Designing a minibinder against FlgB

The target is the flagellar basal body rod protein FlgB from Solirubrobacterales.

Target sequence: MSLFDSTQLALESALRGSSMRQELLTNNLANINTPGYQRQDLDFHSALQAAQASGNDPTEVTFRPSTDPSRVVRPDGSGLDADQESAALAKNTLEYQALVQVMGARTAIMQTALGVR

Starting binder sequence: SEATVEALMEYFREELSPESWERLLALLEAAAEAGGDFEFEADDFDDEVYRAFVKLLVTRPGIEPEQLSFIAGLLGPGFEERFLRIYRELQQ

All structures and binding outcomes here are computed predictions, with no measurements behind them.

Round 1 changes P to V at position 61, in the binder's third helix, and is predicted to strengthen binding. Both residues rest against target L94, Q97 and A98. Elsewhere, binder L8 gains contact with target G104, while binder R60 loses its backbone hydrogen bond to target Q101. Unlike proline, valine has a backbone NH, so it may suit the helix better while covering the same patch. This design becomes the current lead.

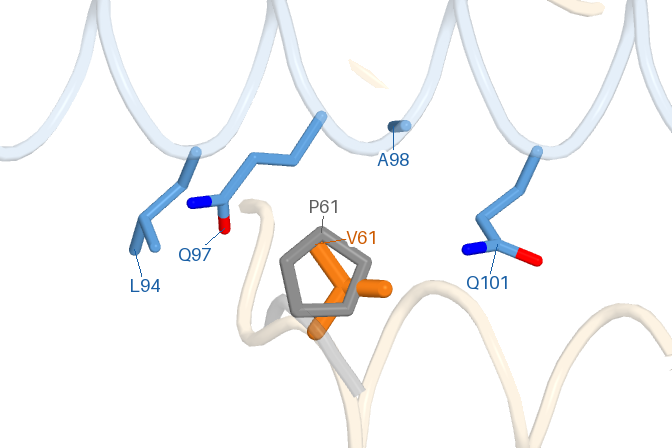
P to V at position 61, with the old side chain in gray, the new one in orange, and target L94, Q97, A98 and Q101 in blue. Here and below, any dashes link polar atoms that lie close in one sampled model; the text follows the consensus of the predictions, so the two can differ.

Round 2, F to L at loop position 40, leaves predicted binding about the same. Either hydrophobic side chain meets target I109, suggesting that this contact does not need an aromatic ring. The current lead keeps F40.

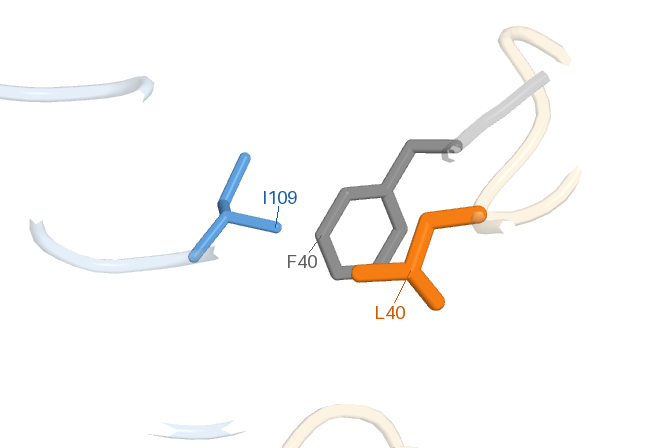
F to L at position 40 beside target I109, with the old binder overlaid on the new pose.

Round 3 changes F to N at position 70, in the fourth helix, and is predicted to weaken binding. Phenylalanine lies among target A14, F44, H45, L48 and Q49. Asparagine keeps only H45 of these and hydrogen-bonds to target E95. Binder L74 gains target L48, but binder L28 loses target T112, and target K91 loses a salt bridge with binder E64 and a backbone hydrogen bond with binder Q67. The new polar bond probably cannot repay the loss of a large ring on a partly hydrophobic surface. F70 stays.

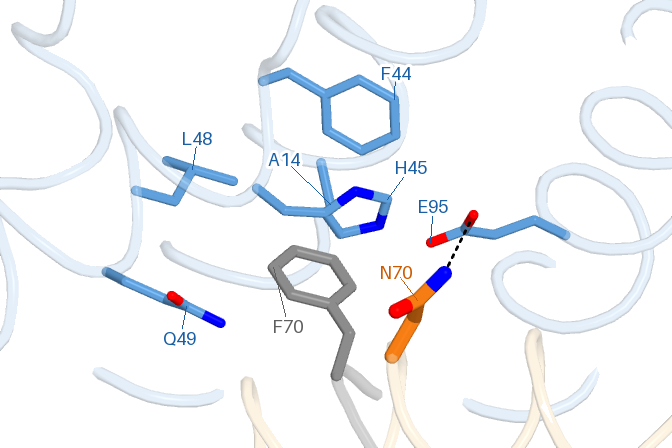
F to N at position 70, with target A14, F44, H45, L48, Q49 and E95.

In round 4, G to Y at loop position 36 makes little difference to predicted binding. Glycine only grazes target M1 and S2, and tyrosine only grazes M1, so the added ring finds little to cover. The mutation is dropped.

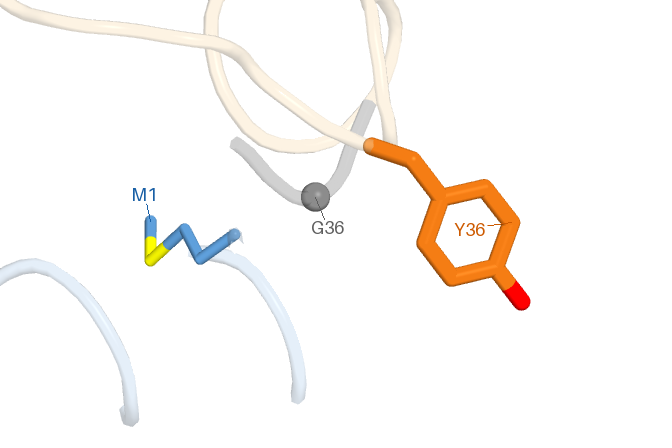
G to Y at position 36, near target M1.

Round 5 changes I to V at position 71, in the fourth helix, and predicted binding holds steady. The shorter side chain keeps target L99 and V102 but loses A98. Binder F70 and L75 gain target E95 and V102, respectively, perhaps compensating, while binder L8 loses target G104. The same bonds to target K91 disappear as in round 3, so their loss alone is unlikely to explain that earlier result. I71 is retained.

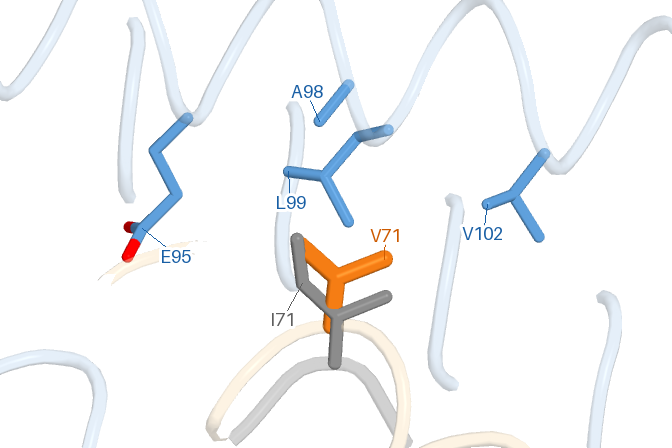
I to V at position 71, with target E95, A98, L99 and V102.

Round 6 makes two mutations in the first helix, V to A at position 5 and L to V at position 8, which together are predicted to strengthen binding. Binder A5 keeps target T107 and A108 but gives up Q111, and binder V8 keeps target A105 but gives up G104. Smaller side chains may fit this alanine-rich stretch of target helix more comfortably, although the contacts do not explain the gain and neither mutation can be credited alone. Both enter the current lead.

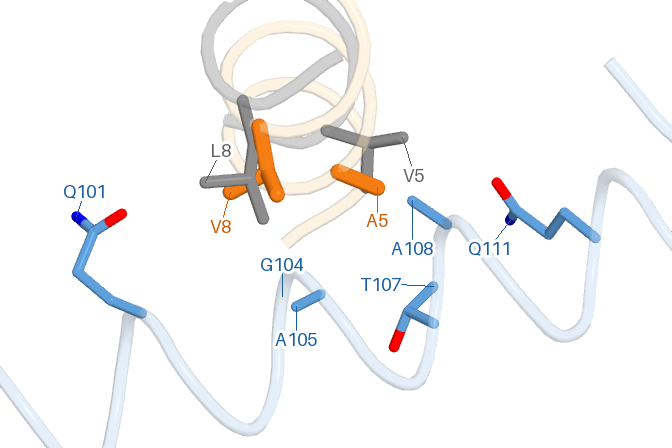
V to A at position 5 and L to V at position 8, with target G104, A105, T107, A108 and Q111.

Round 7, E to F at position 66 in the fourth helix, is predicted to weaken binding greatly. Glutamate forms a salt bridge with target K91, whereas phenylalanine leans on target H45. Neighboring binder Q67 also loses its packing against target K91 and its hydrogen bond to target E95. The likely cause is disruption of a polar network that an uncharged ring cannot support. The current lead keeps E66.

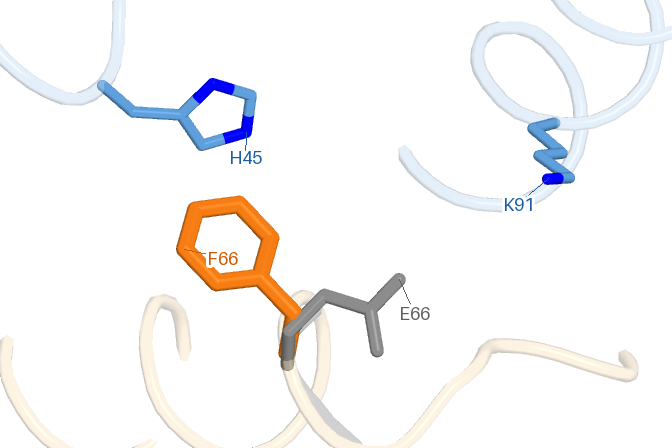
E to F at position 66, with target H45 and K91.

Round 8 changes E to D at loop position 39, with no clear effect on predicted binding. Neither acidic side chain makes lasting contact with the target, which may be why length matters little. Binder F53 gains contact with target Q101, but the mutation is not kept.

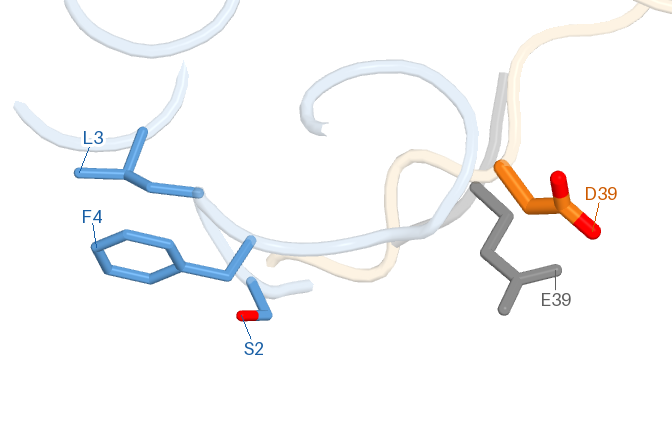
E to D at position 39, with target S2, L3 and F4.

In round 9, F to Y at loop position 38 leaves predicted binding essentially unchanged. Phenylalanine touches target M110 and A113, while tyrosine has no consistent partner, and binder I71 loses target A98. These contacts appear dispensable in this setting. F38 remains.

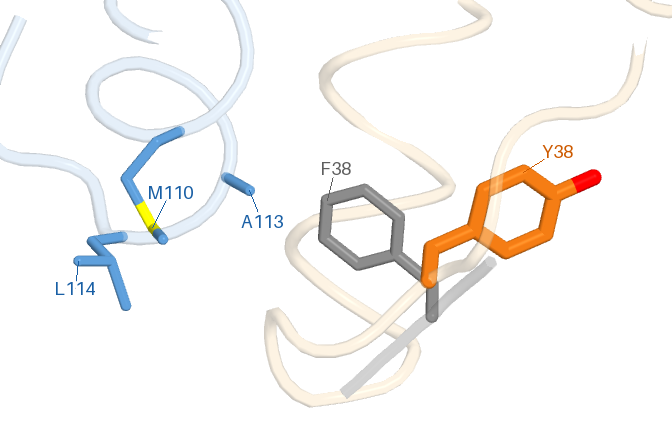
F to Y at position 38, with target M110, A113 and L114.

Round 10 changes L to S at position 28, in the second helix, and is predicted to strengthen binding. Leucine sits against target I109 and T112. Serine still touches I109 and adds hydrogen bonds to the target backbone at I109 and A113. Binder L24 and L27 now reach target I109, and binder F40 reaches target M110, although binder A32 loses target A113. The gain may come from the hydroxyl's bonds, from neighbors repacking once leucine is gone, or from both. S28 joins the current lead.

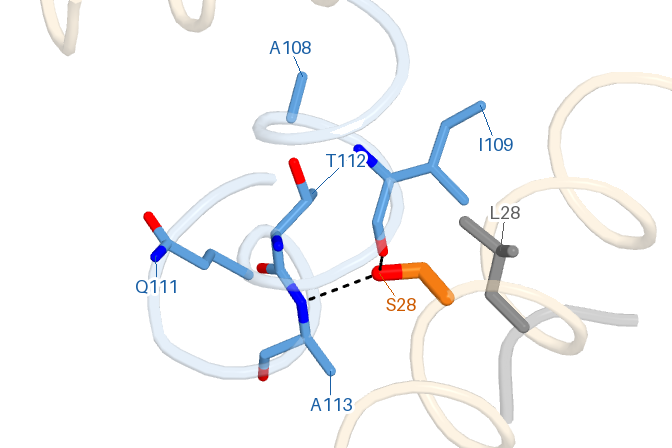
L to S at position 28, with target A108, I109, Q111, T112 and A113.

Round 11, F to Y at loop position 45, is predicted to be neutral for binding. Both rings contact target I109, and the added hydroxyl makes no hydrogen bond to the target. Binder A32 picks up target L114 without evident benefit, and F45 stays.

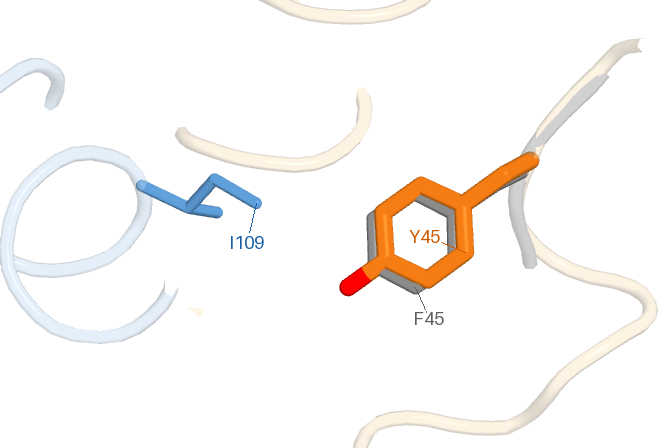
F to Y at position 45, beside target I109.

Round 12 combines S to Y at position 28, in the second helix, with V to L at position 61, in the third, and predicted binding stays level. Tyrosine gives up serine's hydrogen bonds and lies against target I109 and M110, while leucine keeps valine's partners. Binder F12 gains target A105, and binder L25 gains target T112 and A113. Binder A5 loses target T107, and binder L27 and F40 lose target I109. New packing may offset the lost bonds, so position 28 need not be small, though the two mutations cannot be judged separately. Neither is carried forward.

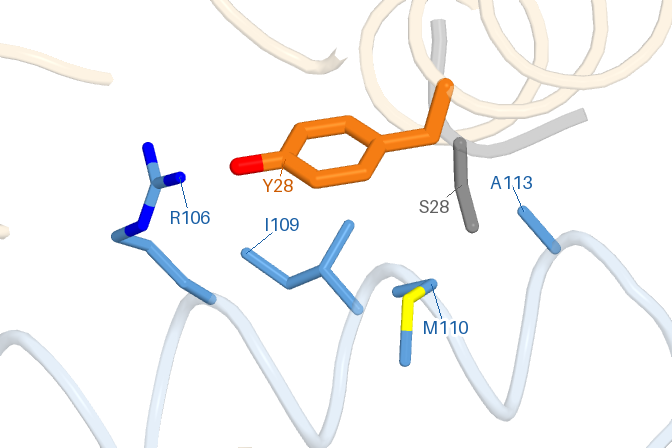
S to Y at position 28, with target R106, I109, M110 and A113 and the old binder overlaid on the new pose.

Round 13 changes W to F at position 21, in the second helix, and predicted binding hardly moves. Tryptophan merely brushes target R117 and phenylalanine has no regular contact, suggesting a peripheral position. Binder M9 gains target I109, but the current lead keeps W21.

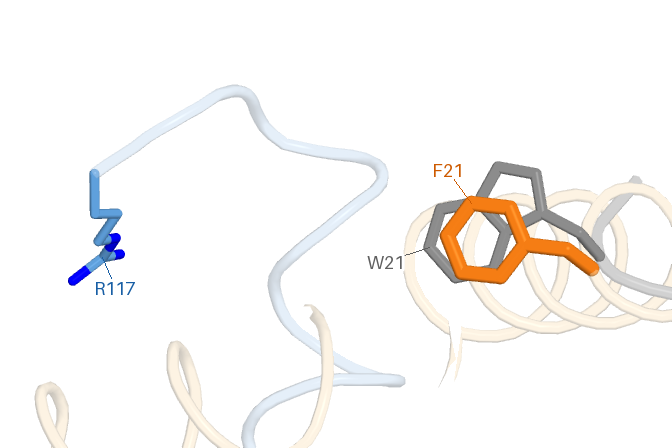
W to F at position 21, with target R117.

In round 14, E to N at loop position 39 gives about the same predicted binding. In the current lead, E39 lies near target D5, another negative charge. Asparagine removes that pairing and only skims D5, while binder L27 loses target I109. Any repulsion seems minor, and E39 stays.

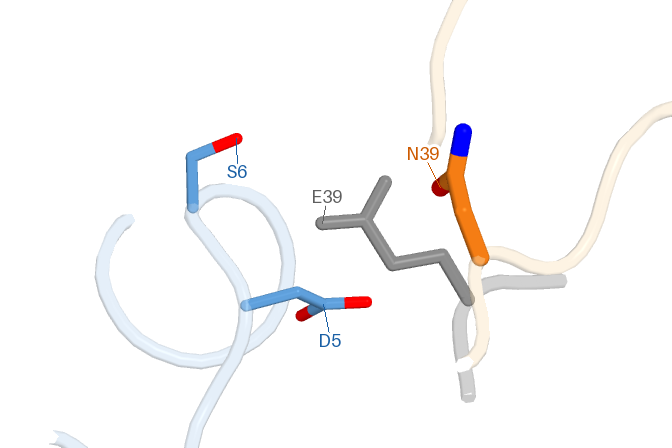
E to N at position 39, with target D5 and S6.

Round 15, E to H at the same loop position 39, is predicted neither to strengthen nor to weaken binding. Histidine also removes the negative charge and makes only glancing contact with target D5, while binder L57 gains target Q101. This again suggests that the like charges cost little. The mutation is set aside.

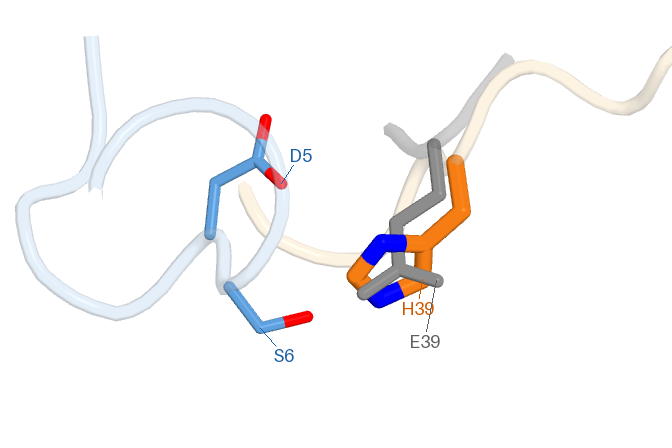
E to H at position 39, with target D5 and S6.

Round 16 changes L to I at position 27, in the second helix, without appreciably altering predicted binding. Leucine rests on target I109, whereas isoleucine scarcely reaches it, and binder A32 gains target L114. Other binder residues around target I109 may cover it well enough. L27 is retained.

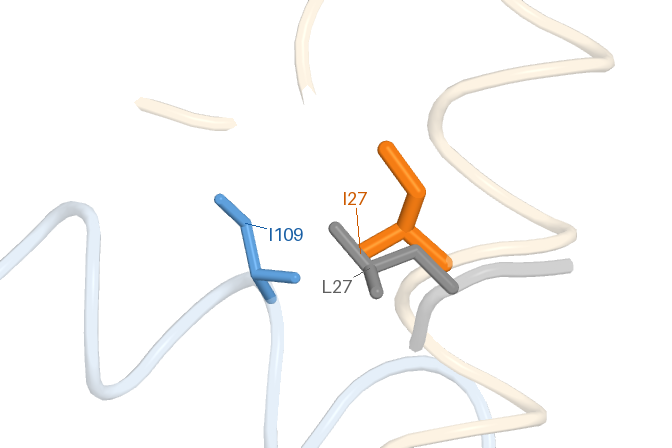
L to I at position 27, beside target I109.

The best design overall comes from round 10 and carries V to A at position 5, L to V at position 8, L to S at position 28 and P to V at position 61. It is predicted to bind far more strongly than the starting design, and its interface is modelled with confidence.

Final binder sequence: SEATAEAVMEYFREELSPESWERLLALSEAAAEAGGDFEFEADDFDDEVYRAFVKLLVTRVGIEPEQLSFIAGLLGPGFEERFLRIYRELQQ

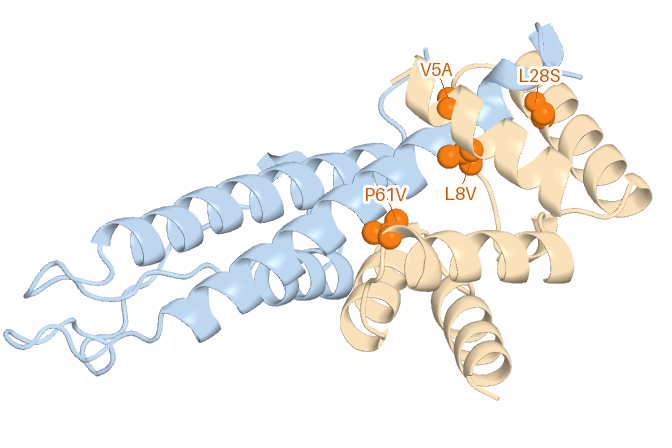
The whole final complex, with the target in pale blue, the binder in pale orange and the side chains that differ from the start as orange spheres.

For FlgB, the predictions favor hydrophobic coverage of the target helix from L94 to A113. Binder F53, L57, V61, I63 and I71 cover its earlier part, with valine preferred to proline at position 61. The compact binder pair A5 and V8, together with M9, meets the region around target A105 and A108. Binder L24, L27, F40 and F45 surround target I109, where serine at binder position 28 bonds to the backbone and is favored over leucine, although tyrosine does about as well alongside binder L61.

The predictions also favor a large hydrophobic ring at binder position 70, against target F44, H45 and L48, and a polar group of binder E64, E66 and Q67 facing target K91 and E95. They argue against trading that ring for a small polar side chain and, above all, against replacing the acid at position 66 with a hydrophobic ring. The substitutions tried at peripheral binder positions 21, 36 and 39 offer no predicted gain.